# Nanobody substitutions against a bacterial YCII-related domain-containing protein

Target sequence: MKSTFVAISSASLNRDSSKGAREQPFWDEHAAFIDRLVDEGFILMGGPLVGEAGMPHGALLIVKAEDENEVREKLKNDPWFMRGILKLESVKRWEIFIDAKK

Starting nanobody: DVQLVESGGGLVQAGGSLRVSCAASGRTSNLLGMGWFRQAPGKEREFVAAIRWIVGSTYYADSVKGRFTISRDSAKNTVYLQMNSLKPEDTAVYYCAASELFFGGRNYIEDKYNYWGQGTQVTVSS

Computed backbone of the complex, before any changes:
């Protein structure tokens, strides 16, 4: 049985704050990793979180998993986590009570 | 902003082949996938084929599997649709579409595509 989780990450030590996500090192590897997880049905939606100055400061992912540990185990292999571009800040189970898009 | 321009449409005899192309220009570095949809007169627009830009995976509607091939030339930001063994029911306006989203195998959903071309007419005569 799978639940919906919110995973929030933030910029880490090796992220170049002067450049966008697609200009960071290992973007192709990161994008391929994300694309595989979308294909597996793990990631439902997500994208960068933007600060007050309009600069990306992290990311939010909406995922399906058995539990929080599965979320962490699947995400730890992201090339950007492994290279210190992003770090995982929190994982929370999310119950959808409002869904105006359906 | 991204512009998509289709080309290569035309009239072809049933059983024949045709290749349509879609060139993307403008802010194309954000594109993650491209695809083809088609609309016959009086019908809803339907998914034909898609290709994911980074991974290169391809997807096809059941009605075209084995007959149509989607491919890409990433240096030219261009996607192609090779259509073989054409049937009169393949007659439609063919629209190129592009996406900045990761959507995996959900590429048949029009709402996943950010940009659309003007379309190119393909007519298959009996």
């Amino acid at each position: 049985m799978k639940s919906t989780f919110v995973a929030i990450s933030s910029a880490s030590l090796n992220r170049d704050s002067s450049k966008g996500a697609r200009e960071q090192p290992f973007w192709d590897e990161h994008a391929a990793f994300i694309d595989r997880l979308v294909d597996e049905g793990f990631i439902l939606m997500g994208g960068p979180l933007v600060g007050e100055a309009g600069m990306p400061h992290g990311a939010l992912l909406i995922v399906k998993a058995e539990d929080e540990n599965e979320v962490r185990e699947k995400l730890k292999n992201d090339p950007w986590f492994m290279r210190g571009i992003l770090k995982l800040e929190s994982v929370k189970r999310w119950e959808i009570f409002i869904d105006a898009k359906k | 902003d991204v512009q998509l321009v289709e080309s290569g449409g035309g009239l072809v005899q049933a059983g024949g082949s045709l290749r349509v192309s879609c060139a993307a220009s403008g802010r194309t570095s954000n594109l993650l996938g491209m695809g083809w949809f088609r609309q016959a007169p009086g019908k809803e627009r339907e998914f034909v084929a898609a290709i994911r830009w980074i991974v290169g995976s391809t997807y096809y509607a059941d009605s075209v599997k084995g007959r149509f091939t989607i491919s890409r030339d990433s240096a030219k930001n261009t996607v192609y649709l090779q259509m073989n063994s054409l049937k009169p029911e393949d007659t439609a306006v063919y629209y190129c579409a592009a996406s900045e989203l990761f959507f995996g195998g959900r590429n048949y959903i029009e709402d996943k595509y950010n940009y659309w071309g003007q379309g190119t007419q393909v007519t298959v005569s009996s």

The site is a helical surface of the target comprising Arg22, Trp27, Asp28, Ala31, Ala32, Ile34, Asp35, Val38 and Asp39. All structures and binding outcomes here are computed, not measured.

Each variant is built on and compared with the reference, the best design so far. Numbering is sequential along each chain. Substituted residues belong to the nanobody's binding loops (CDR1 to CDR3), and their contact partners to the target.

## N30D + R52K

Q: The starting design has no reliable pose, so its contacts are unknown. What happens when Asn30 in CDR1 becomes aspartate and Arg52 in CDR2 becomes lysine?

A: The pair is predicted to be neutral. The pose stays uncertain, and the start remains the reference.

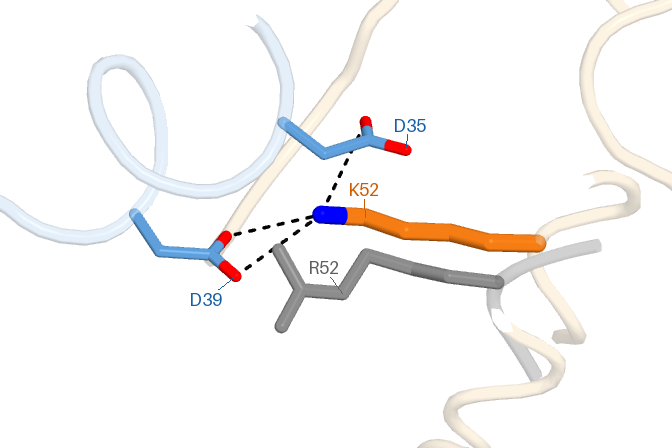
R52K with target Asp35 and Asp39; close-ups show old side chains gray, new ones orange and target residues blue. Each close-up shows one of several predicted models, with close polar atoms joined by dashes; a bond that most other predictions lack is treated as absent in the text.

## N30W + R52Y

Q: What if the same two polar residues become aromatic?

A: Predicted binding is weaker. With no dependable pose, contacts cannot explain why.

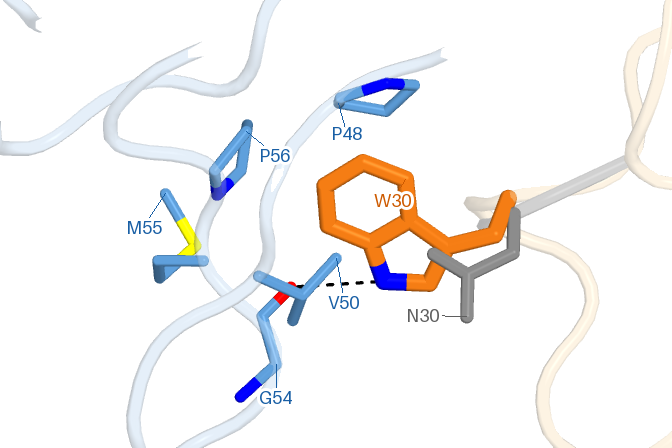
N30W, with the old binder laid onto the new pose, near target Pro48, Val50, Gly54, Met55 and Pro56.

## F103L + G104S

Q: How does CDR3 respond when Phe103 loses its ring and flexible Gly104 gains a small polar side chain?

A: Predicted affinity is about unchanged, and the nanobody's placement is still unresolved.

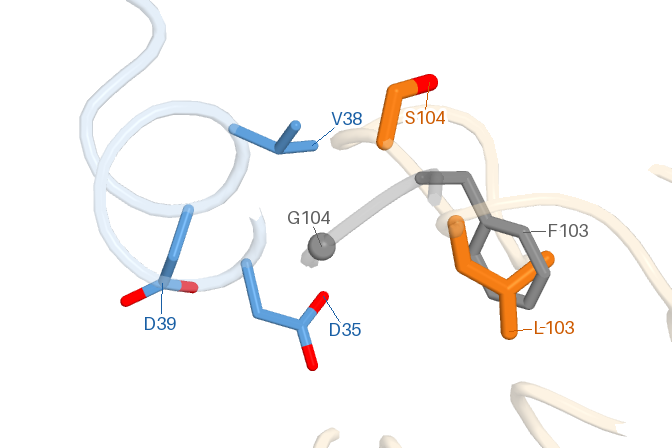
F103L and G104S with target Asp35, Val38 and Asp39.

## I54H + V55H

Q: What follows when polar histidines replace hydrophobic Ile54 and Val55 in CDR2?

A: The effect is neutral in the prediction, again without a trustworthy pose.

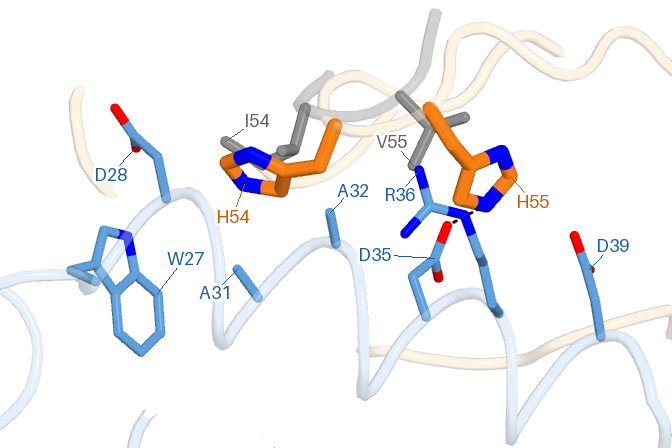
I54H and V55H near target Trp27, Asp28, Ala32 and Asp35.

## N30G + L32G + R52Y

Q: What if CDR1 sheds the Asn30 and Leu32 side chains while tyrosine replaces Arg52?

A: The variant comes out behind in the prediction, its pose uncertain. Both Tyr52 variants fare worse, suggesting a poor fit, though neither isolates it.

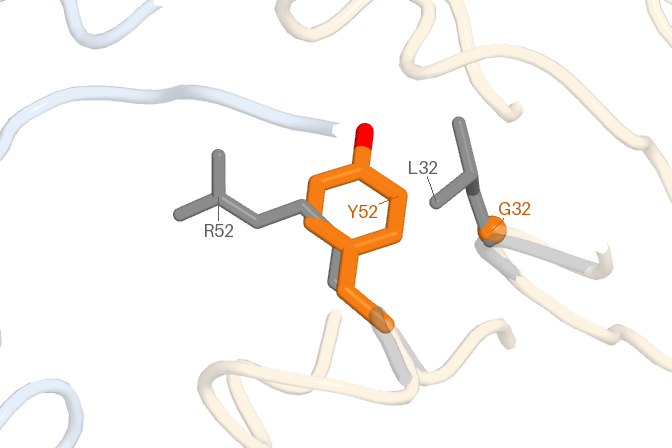
R52Y and L32G, with the old binder laid onto the new pose.

## N30D + Y59R + F102K

Q: How do charges fare in place of Asn30, Tyr59 in CDR2 and Phe102 in CDR3?

A: They are predicted to be deleterious. No clear pose emerges, but losing two aromatic rings may remove useful packing surface.

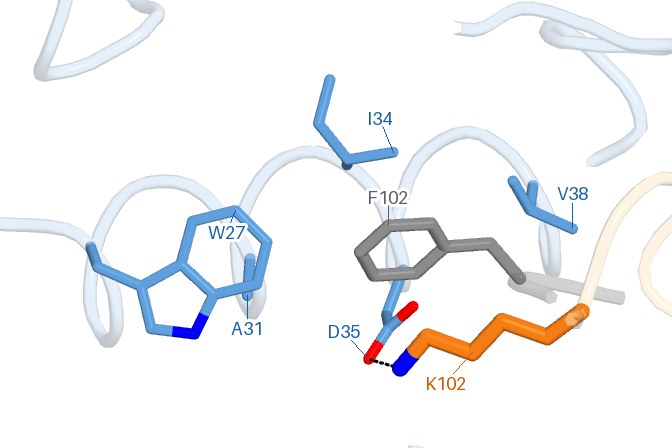
F102K with target Trp27, Ala31, Ile34, Asp35 and Val38.

## R52K + V55P

Q: Still on the starting design, what does lysine for Arg52 do alongside proline for Val55?

A: Predicted affinity rises, making this the reference. A defined pose appears, with Lys52 forming salt bridges to Asp35 and Asp39, and Pro55 grazing Asp35. Lysine suits this acidic patch, yet it brought no gain alongside N30D, so proline may help by restricting the loop's shape.

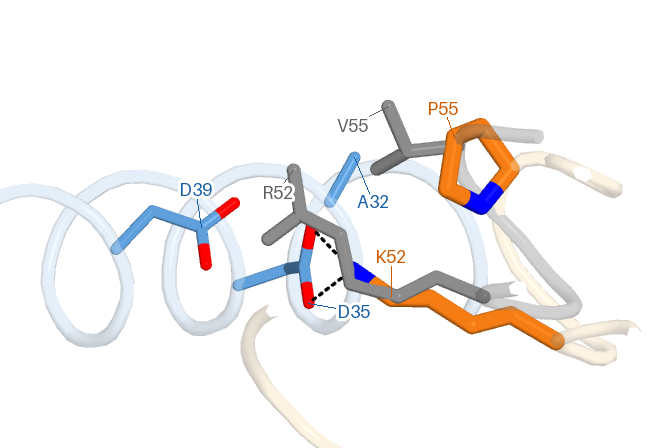
R52K and V55P with target Ala32, Asp35 and Asp39.

## G33T + F103I + I109L

Q: Phe103 brushes Asp35 and Val38, while Gly33 in CDR1 and Ile109 in CDR3 make no consistent contact. What comes of replacing all three?

A: The combination is predicted to stabilize the complex and is kept. The Ile103 backbone hydrogen-bonds to Asp35, although the nanobody's Ile54 no longer rests against Ala32. Thr33 and Leu109 find no regular partner. A smaller residue at 103 may let the backbone approach the helix, but the credit cannot be divided.

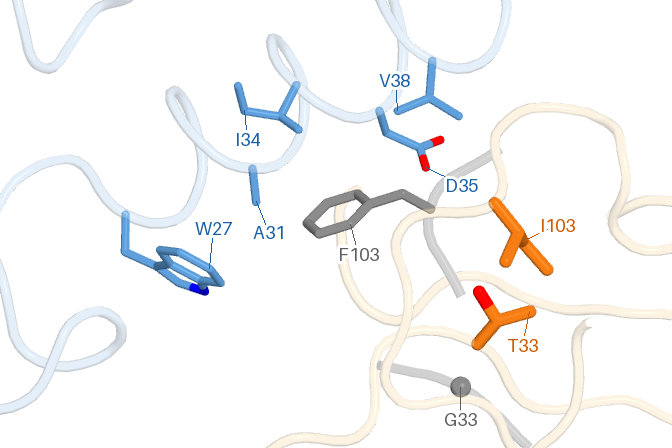
F103I and G33T with target Trp27, Ala31, Ile34, Asp35 and Val38.

## S29G + G104S

Q: Backbone hydrogen bonds join Ser29 in CDR1 to Arg22, and Gly104 to Asp35. What if serine and glycine trade places?

A: Predicted binding is far weaker, and the pose becomes unreliable. Gly104 may permit a close approach that serine obstructs, which would matter little in the earlier G104S variant, with no settled pose to lose. Gly29 could also loosen CDR1.

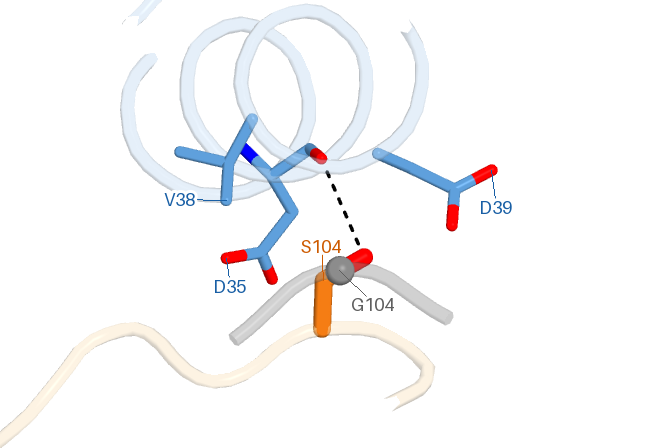
G104S with target Asp35, Val38 and Asp39.

## N30Y + L32Q + I54H

Q: The Asn30 backbone bonds to Arg22, Leu32 lies against that arginine, and Ile54 covers Trp27, Asp28 and Ala31. How do these replacements fare?

A: They are predicted to destabilize the complex. His54 meets Arg22 and Trp27 and hydrogen-bonds to Asp28, but Tyr30 only skims Arg22 and Pro56, and Gln32 hardly reaches Trp27. The nanobody's Phe102 and Ile103 lose their hold on Asp35. These losses probably outweigh the new bond.

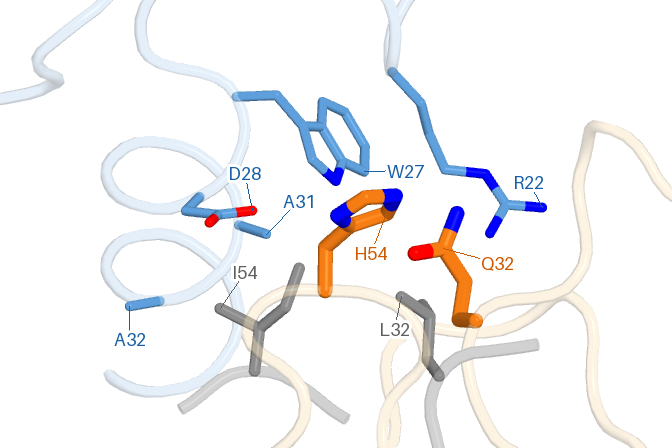
I54H and L32Q with target Arg22, Trp27, Asp28, Ala31 and Ala32.

## L31F + P55T

Q: Leu31 in CDR1 grazes Arg22, and Pro55 now lacks a consistent partner. What do phenylalanine and threonine do here?

A: This variant comes out ahead in the prediction and becomes the reference. Phe31 makes no lasting contact, Thr55 brushes Ala32, and the nanobody's Asn30 gains packing against Arg22. The benefit may be indirect, through loop shape, and proline is evidently dispensable here.

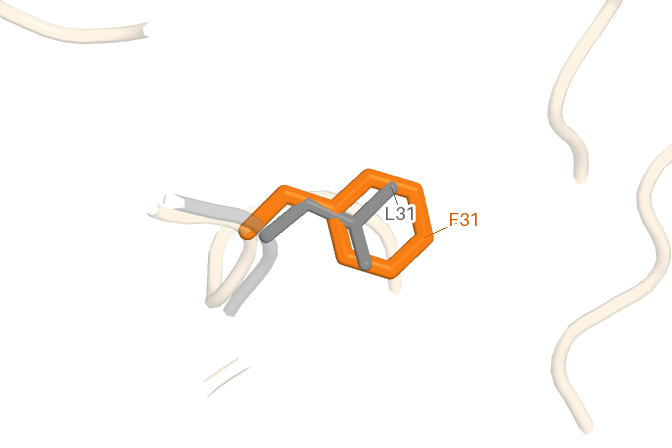
L31F, with no target residue close enough to draw.

## T55L + R106Y

Q: Thr55 lightly touches Ala32, as Arg106 in CDR3 does Val38. What if both become more hydrophobic?

A: Predicted affinity falls. Leu55 settles against Ala32 and Asp35, while Tyr106 has no stable contact. Leucine beside a carboxylate, or the loss of positive charge near an acidic surface, could be responsible.

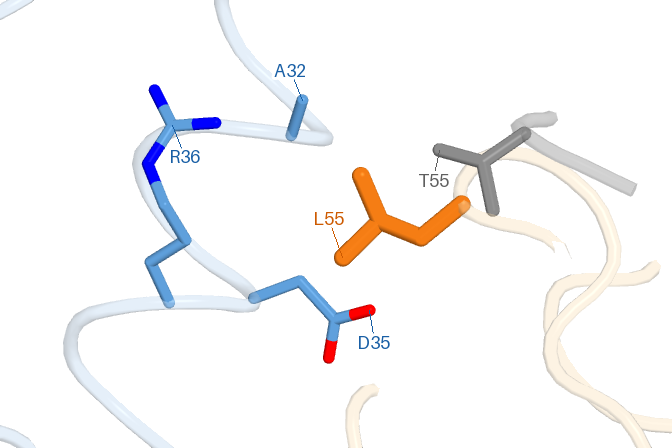
T55L with target Ala32, Asp35 and Arg36.

## I103V + G105K

Q: The backbones of Ile103 and Gly105 hydrogen-bond to Asp35 and Asp39, respectively. How do valine and lysine compare?

A: The pair is predicted to be deleterious. Both bonds vanish, leaving Val103 just touching Val38 and Lys105 just touching Asp39. Despite its complementary charge, lysine may displace the backbone.

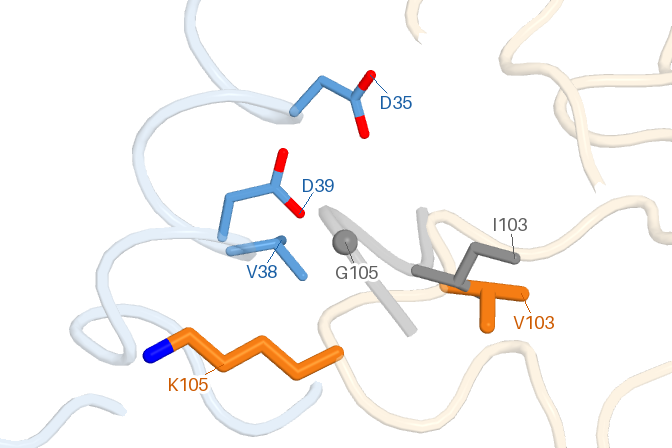
I103V and G105K with target Asp35, Val38 and Asp39.

## K52R + L101S

Q: Lys52 forms a salt bridge with Asp35, and Leu101 in CDR3 has no regular partner. What happens with arginine and serine?

A: Modelled binding is weaker, even though Arg52 lies against Asp35 and bridges to both Asp35 and Asp39. The contacts do not explain this; Leu101 might support the loop internally.

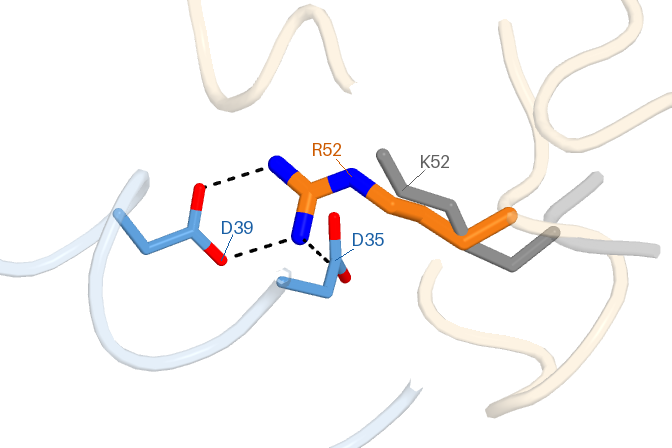
K52R with target Asp35 and Asp39.

## N30E + F102W + I103W

Q: Asn30 packs and hydrogen-bonds with Arg22, Phe102 nestles among Trp27, Ala31, Ile34 and Asp35, and the Ile103 backbone bonds to Asp35. What if all three grow?

A: Predicted affinity falls sharply, and no credible pose remains. The tryptophans may be too bulky for CDR3's close fit, though Glu30 could contribute.

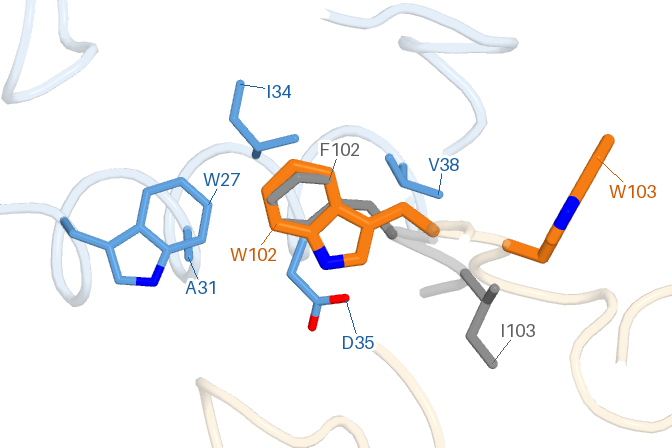
F102W and I103W with target Trp27, Ala31, Ile34, Asp35 and Val38.

## G104Y + G105N

Q: Gly104 and Gly105 bond through their backbones to Asp35 and Asp39. What does giving them side chains do?

A: It is predicted to destabilize the complex greatly. Tyr104 rests on Val38 and Asp39, Asn105 packs against Asp39 while keeping the backbone bond, and the nanobody's Ile54 regains Ala32. However, position 104 loses its bond to Asp35. Added packing apparently cannot replace the geometry that glycine allows.

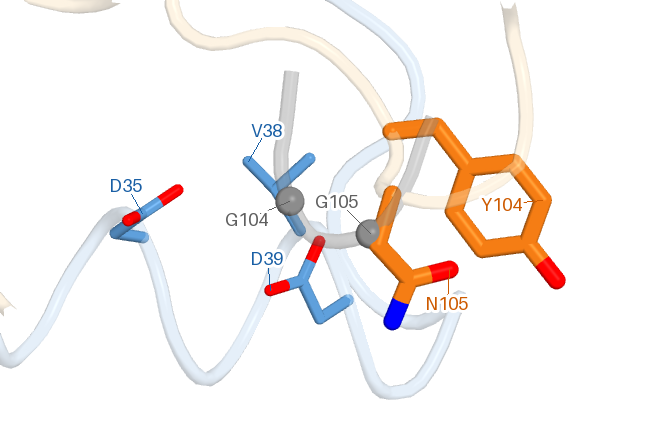
G104Y and G105N with target Asp35, Val38 and Asp39.

## N30D + N107T

Q: Asn30 holds Arg22 through hydrogen bonds and packing, while Asn107 in CDR3 makes no persistent contact. How do aspartate and threonine fare?

A: The substitutions are predicted to be beneficial and are kept. Asp30 retains the backbone bond and packing and forms a salt bridge with Arg22; Thr107 remains unengaged. Charge pairing is the likely reason, though it is not isolated. Earlier N30D variants gained nothing, perhaps because no settled pose brought the charges together.

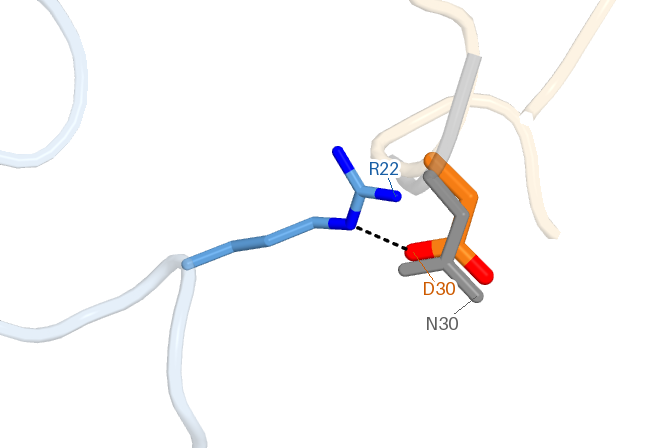
N30D with target Arg22.

## What this target wants from a binder

The best design carries N30D + L31F + G33T + R52K + V55T + F103I + N107T + I109L. Its predicted binding is far stronger than the start's, and its interface is modelled with moderate confidence.

Final nanobody: DVQLVESGGGLVQAGGSLRVSCAASGRTSDFLTMGWFRQAPGKEREFVAAIKWITGSTYYADSVKGRFTISRDSAKNTVYLQMNSLKPEDTAVYYCAASELFIGGRTYLEDKYNYWGQGTQVTVSS

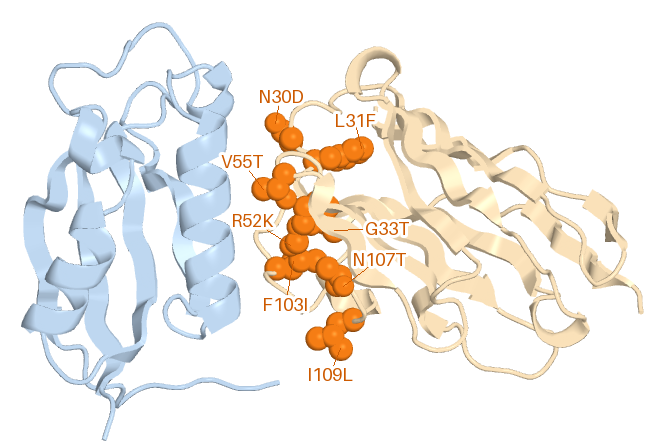
The final complex, with the target pale blue, the nanobody pale orange and substituted side chains as orange spheres.

The predictions favor complementary charges: the binder's Asp30 against target Arg22, and its Lys52 against Asp35. Hydrophobic packing comes from Ile54 on Trp27 and Asp28, and from Phe102 among Trp27, Ala31, Ile34 and Asp35. They also favor a close CDR3 backbone, with Ile103 and Gly104 bonding to Asp35 and Gly105 to Asp39, while Arg106 bonds to the backbone of Val38.

Judging from combined substitutions, the predictions argue against side chains at 104 and 105, tryptophans at 102 and 103, and removing the positive charge at 52 or 106. Extra contacts appear to be a poor trade when they cost backbone hydrogen bonds to the target's aspartates.